User: What surface does this minibinder cover on its target, an Htaa domain-containing protein from Micrococcaceae?

Target: MNDNTLFARIDRIAGLAWGVHTPFWEYIQRIPDGLVAVHNGAKILESGATFFPLDAASATAHELRFVGDLEFRGHNGMMAVTVQQPWLQCHGERWQLTIVDPFEPGSRMPIVDIELHDEATGTARLTESGTDLFMGNYNEGTLFDPVRIVWAEKDQDS

Starting binder: MTNRELIREIAREMAEESGDDDAEEYYRGLLEIASDDPYQQFLGEIDEAEGDEREFEEQTFRSLLKREFLQ

Folding the sequences together gives this model.
Amino acid sequence: MNDNTLFARIDRIAGLAWGVHTPFWEYIQRIPDGLVAVHNGAKILESGATFFPLDAASATAHELRFVGDLEFRGHNGMMAVTVQQPWLQCHGERWQLTIVDPFEPGSRMPIVDIELHDEATGTARLTESGTDLFMGNYNEGTLFDPVRIVWAEKDQDS
Amino acid sequence: MTNRELIREIAREMAEESGDDDAEEYYRGLLEIASDDPYQQFLGEIDEAEGDEREFEEQTFRSLLKREFLQ
């Protein structure tokens, strides 16, 4: 099935699950005062991924807006990396995950380029602007954790 | 690399990026910022790290220190 029909049942989408970058989680766990917090409806799942609920009222076939914030902190507050309100957006044939730009309020920052494989899963690779979010520790194109579309599942496929 | 050598390397990079032949003013400014307790604690953590972990911590420190200097 091609990408044009991937989100045929947008009303059945519950949210986005994304682990961001597992090596970064491991780094935060190693620093003595490392902390991770979620806000505004985001939840950390047992898998370790963060779930961001869908804003169903704004969803279209080309743009899924998720709510919630994931914050990584450390080094006495000098380091804060925030994934705030991720949106999955399509421009032509290209998908990106964008967030509220922490360096320019009121703007969006694309953090990863997404290659969608099916209705549920996409490969994520760091964008150039996303390198700034992570203090230059990862190069543009670095493979990040895959994104997963979480379906509001109560019954079998239809 | 020692902490002093790291800060000197950062100062040299900033001078080059600014087109300045003299890194000493950058070095003195960076030392002043790094004298604060949070940066000293971070440098201590770098001292205890090795290999890839140390390189990651040094890059994080570099980015945070440069951001504070440039405001």

Reply: It covers mostly loops, including target P32, H75, N76, M78 and M135 through Y138, along with helical Y27 and R30. The binder's third and fourth helices make the contacts. Every structure and outcome here is computed, so better and worse reflect predictions rather than measurements.

User: What does F to L at position 42 do? In the third helix, F42 rests against target H75 and M78.

Reply: The variant is predicted to bind worse. L42 keeps only the H75 contact, and several fourth-helix contacts rearrange, with binder E57 losing its hydrogen bond to target H75. In this sequence, leucine may cover the patch less fully.

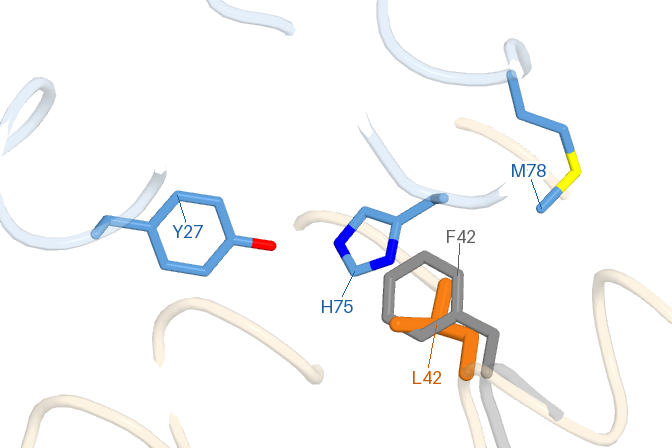
F to L at position 42, with the old side chain gray, the new one orange, and target Y27, H75 and M78 blue. Here and below, any dashes link polar atoms that lie close in one sampled model; the text goes by what most predictions agree on, which may be fewer bonds.

User: How about E to L at position 45 with E to N at position 57? Both glutamates hydrogen-bond to target H75. E45 also touches target P32, while E57 lies against target Y27 and bonds to it.

Reply: Predicted affinity decreases sharply, and no reliable binding arrangement emerges. Losing both carboxylates near H75 may be responsible, but the changes aren't separated.

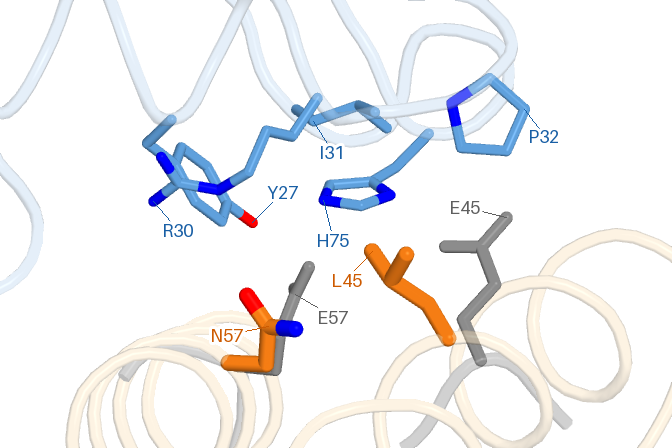
E to L at position 45 and E to N at position 57, with target Y27, R30, I31, P32 and H75.

User: And E to H at position 57 alone, replacing that partner of target Y27 and H75?

Reply: This is predicted to diminish binding greatly. H57 still touches and hydrogen-bonds to Y27 but loses H75, suggesting that bridging both matters.

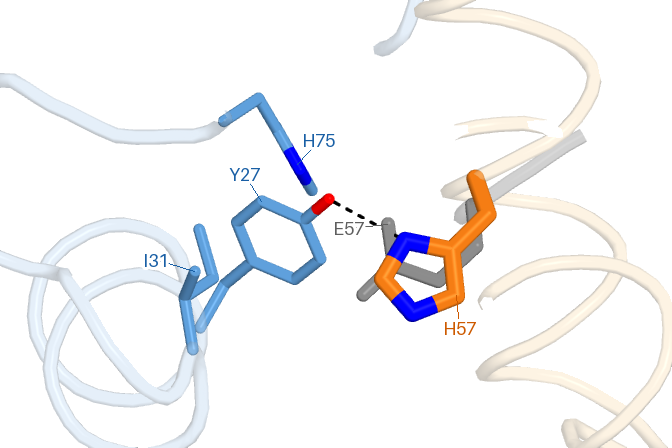
E to H at position 57, with target Y27, I31 and H75.

User: What about E to S at position 50 with S to T at position 63? Loop residue E50 has no steady target contact; S63 touches target M135 and hydrogen-bonds to its backbone.

Reply: The pair is predicted to boost binding, and this becomes the parent sequence for further changes. T63 keeps both interactions, and S50 gains none. Threonine's extra methyl may fit snugly against M135, though either change could be responsible.

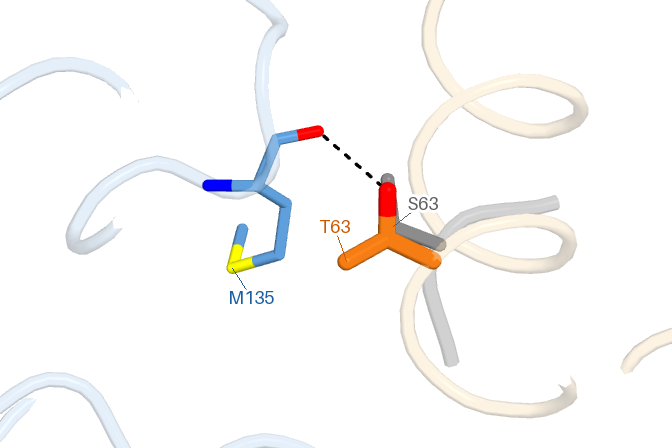
S to T at position 63, with target M135.

User: The next step is E to R at position 45, where glutamate meets target P32 and H75. What happens?

Reply: Predicted affinity is about the same, so the parent sequence stays. R45 touches P32 without bonding to H75, so that bond appears dispensable.

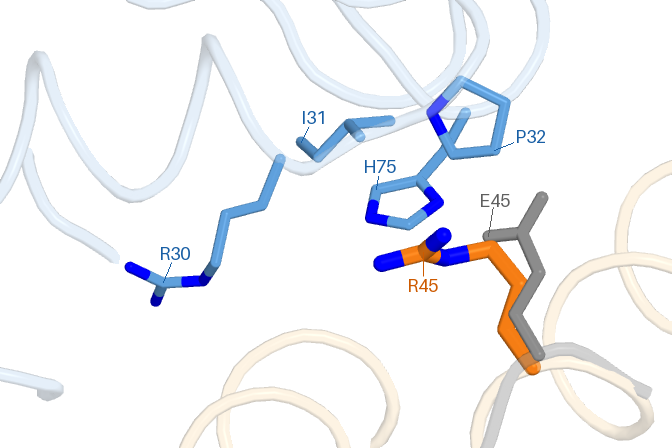
E to R at position 45, with target R30, I31, P32 and H75.

User: What of Y to M at position 39 with F to R at position 42? Both rings contact target M78, and F42 also meets target H75.

Reply: The design is predicted to bind far worse and cannot be placed confidently. A charge beside the greasy M78 may be costly, as may losing both rings.

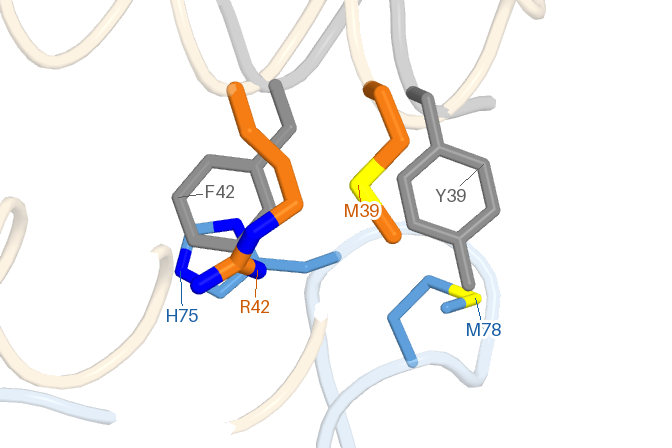
Y to M at position 39 and F to R at position 42, with target H75 and M78.

User: And just Y to F at position 39, against target M78?

Reply: Predicted binding is essentially unchanged, and the change isn't kept. F39 still meets M78, so the hydroxyl probably adds little.

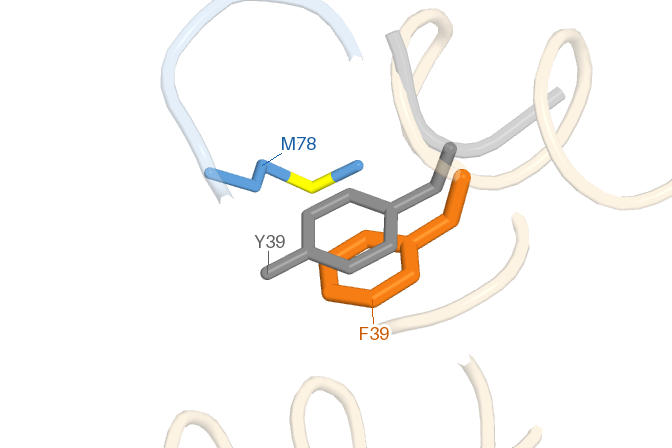
Y to F at position 39, with target M78.

User: How does A to L at position 49 fare? This loop alanine makes no lasting target contact.

Reply: Predicted affinity increases, and L49 joins the parent sequence. It has no steady target partner either, so contacts don't explain the gain.

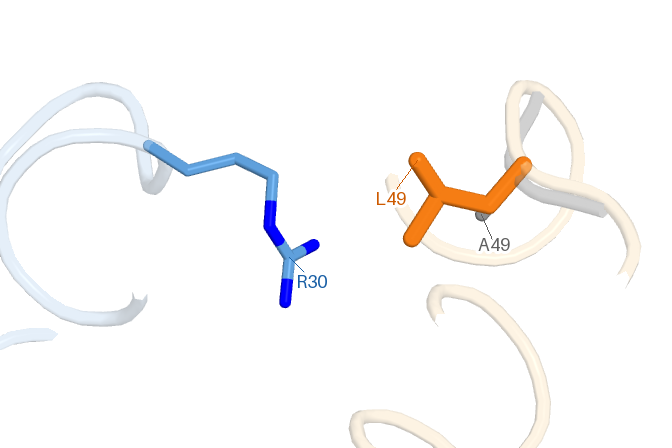
A to L at position 49, with target R30.

User: What about Q to L at position 41 with E to D at position 45? Q41 hydrogen-bonds to target N76, and E45 meets target P32 and H75.

Reply: Together they are predicted to diminish binding severely. L41 only grazes target H75 and M78, D45 has no steady contact, and the binder shifts, taking its P38 and Y39 off M78. Leucine cannot make the amide's bond and aspartate may be too short; either could contribute.

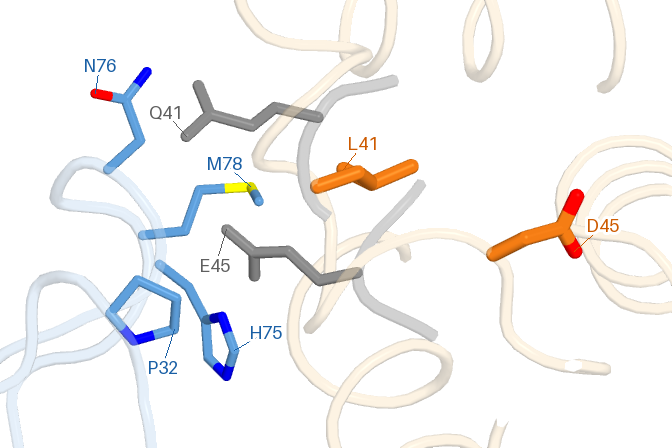
Q to L at position 41 and E to D at position 45, with target P32, H75, N76 and M78.

User: Consider F to N at position 42 with E to D at position 57. F42 covers target H75 and M78, while E57 links target Y27 and H75.

Reply: Predicted affinity decreases steeply, leaving the binder's placement uncertain. Asparagine offers little nonpolar surface, and aspartate may not reach both partners, but their shares are unknown.

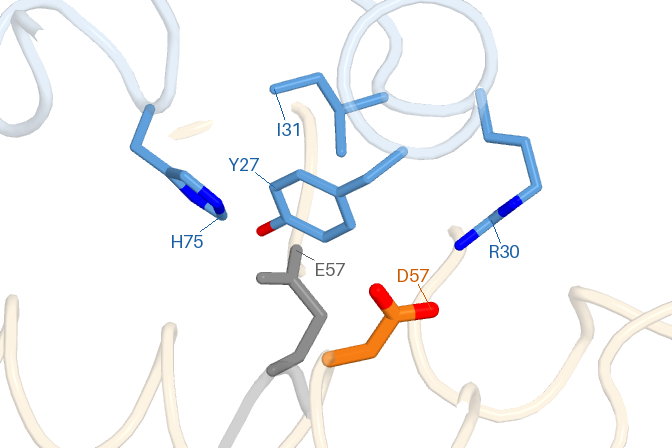
E to D at position 57, with target Y27, R30, I31 and H75.

User: And E to Q at position 53 with F to N at position 56? In the parent sequence, E53 just brushes target R30, and F56 lies against target Y27, N137 and Y138.

Reply: This variant is predicted to bind much worse, with no dependable arrangement on the target. Removing a ring beside two tyrosines is a plausible cause, as is removing the charge near R30.

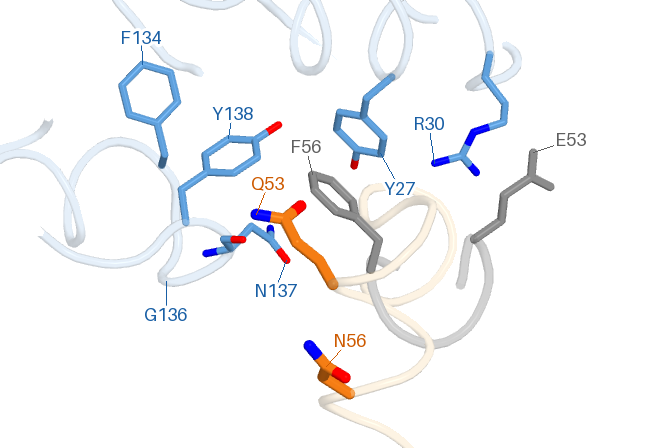
E to Q at position 53 and F to N at position 56, overlaid on the earlier design's pose, with target Y27, R30, F134, G136, N137 and Y138.

User: What does L to F at position 49 do, given that leucine has no steady target contact?

Reply: It is predicted to diminish binding greatly. F49 also lacks a steady partner, so the contacts offer no explanation. Perhaps the binder's loop accommodates leucine more easily than a rigid ring.

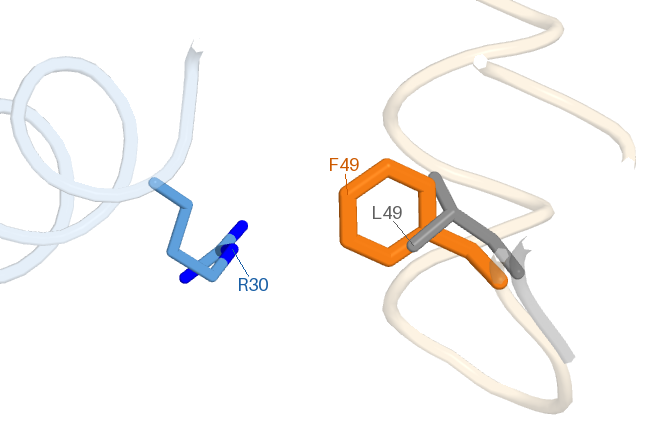
L to F at position 49, with target R30.

User: How about F to Y at position 56 with R to W at position 67? F56 meets target Y27, N137 and Y138; R67 touches target F103 and hydrogen-bonds to the backbone of target D132.

Reply: There is a large decrease in predicted affinity. Y56 keeps its neighbors and adds a hydrogen bond to Y138, while W67 meets target F103 and M135 without bonding to D132. The binder shifts, and its Q59 leaves target G136. Added bulk at either position may disturb the fit.

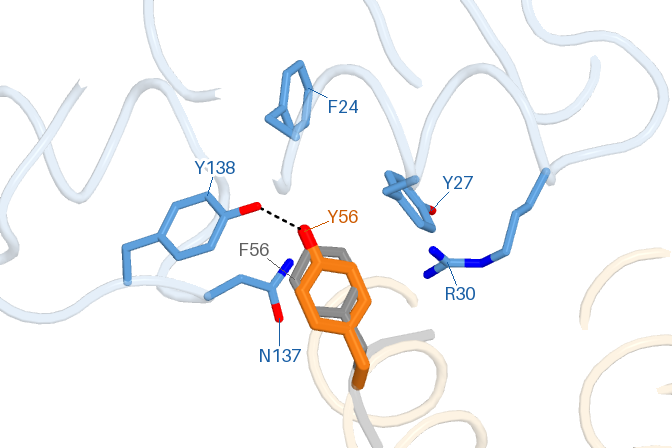
F to Y at position 56, with target F24, Y27, R30, N137 and Y138.

User: What follows from L to F at position 31 with Q to K at position 41? L31, in the second helix, has no steady target contact, and Q41 bonds to target N76.

Reply: The design is predicted to bind worse. F31 gains no contact, and K41 only skims N76. The lost hydrogen bond may explain it, though an effect of F31 within the binder remains possible.

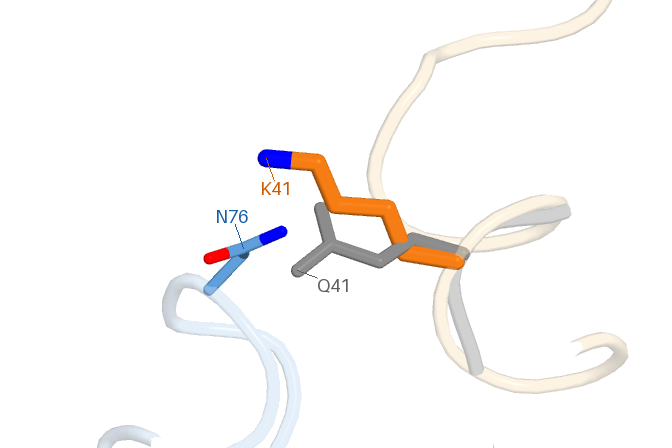
Q to K at position 41, with target N76.

User: And Y to F at position 39 with E to Y at position 57? Y39 touches target M78, and E57 bridges target Y27 and H75.

Reply: Predicted affinity decreases sharply. F39 keeps M78, while Y57 rests on Y27 with neither hydrogen bond. Since F39 was neutral in an earlier step, Y57 is the likelier cause.

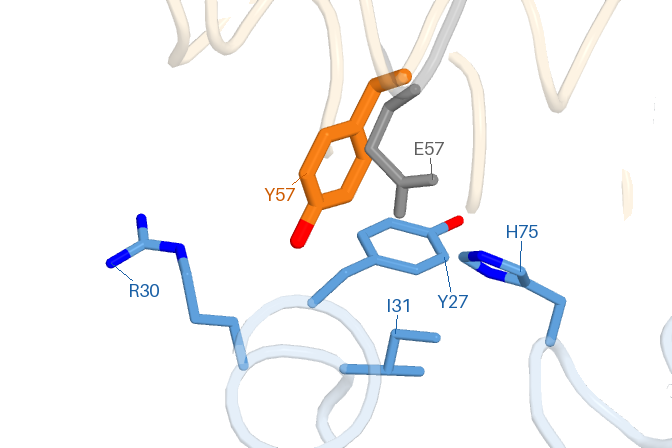
E to Y at position 57, with target Y27, R30, I31 and H75.

User: What about F to L at position 42 with E to R at position 45? F42 contacts target H75 and M78; E45 contacts target P32 and H75.

Reply: The combination is predicted to bind better and becomes the parent sequence. L42 now reaches both H75 and M78, and R45 lies against P32. Individually, L42 was predicted to diminish binding and R45 to leave it level, but in earlier sequences. They may suit each other or depend on the changes kept since.

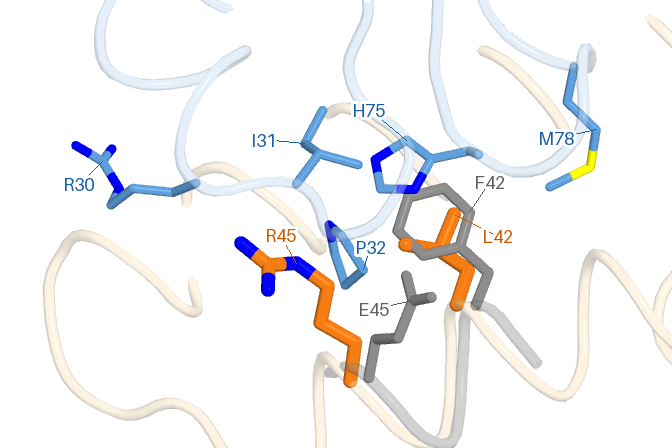
F to L at position 42 and E to R at position 45, with target R30, I31, P32, H75 and M78.

User: What does T to Y at position 60 do? T60 hydrogen-bonds to target N137.

Reply: It is predicted to diminish binding severely, and no trustworthy placement results. Tyrosine is probably too large for this spot in the middle of the fourth helix's contact face.

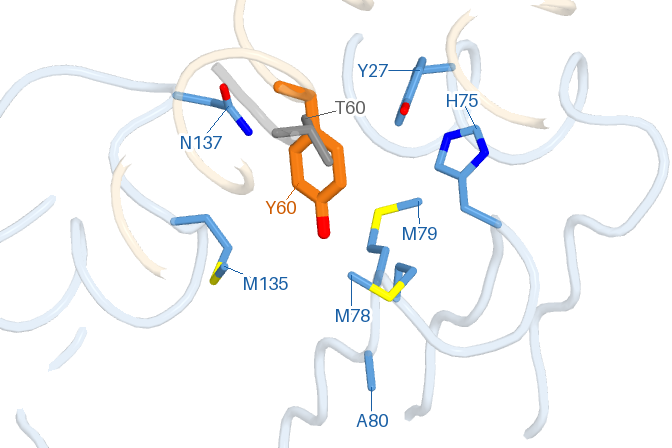
T to Y at position 60, with target Y27, H75, M78, M79, A80, M135 and N137.

User: Which design is best overall, and what does this target want?

Reply: The best carries L42, R45, L49, S50 and T63, and is predicted to bind far better than the start, with a confidently modelled interface.

Final binder: MTNRELIREIAREMAEESGDDDAEEYYRGLLEIASDDPYQQLLGRIDELSGDEREFEEQTFRTLLKREFLQ

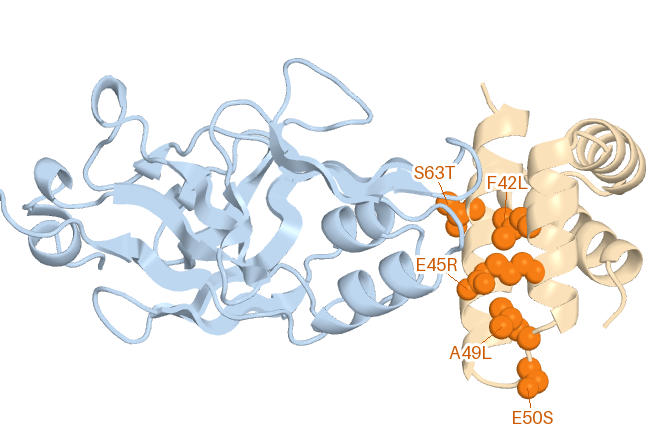
The final complex, with the target pale blue, the binder pale orange and side chains that differ from the start as orange spheres.

On the binder's third helix, the predictions favor nonpolar cover for target M78 from P38, a ring at 39 and a hydrophobic residue at 42, with Q41 bonding to target N76. Position 45 seems to need a long side chain reaching target P32, and the best design pairs R45 with L42.

On the fourth helix, they favor E57 bridging target Y27 and H75, F56 against the target's tyrosines, and small hydroxyl residues at 60 and 63. Binder E53 forms a salt bridge with target R30, Q59 and R67 bond to the target's backbone, and L64 covers target M78 and M79, though none of these four is changed alone. In the binder's loop, leucine is preferred at 49.

The predictions argue against replacing E57 or putting rings at 49 or 60. Less certainly, since the evidence comes from paired changes, they also discourage polar residues at 42 and the loss of Q41 or F56.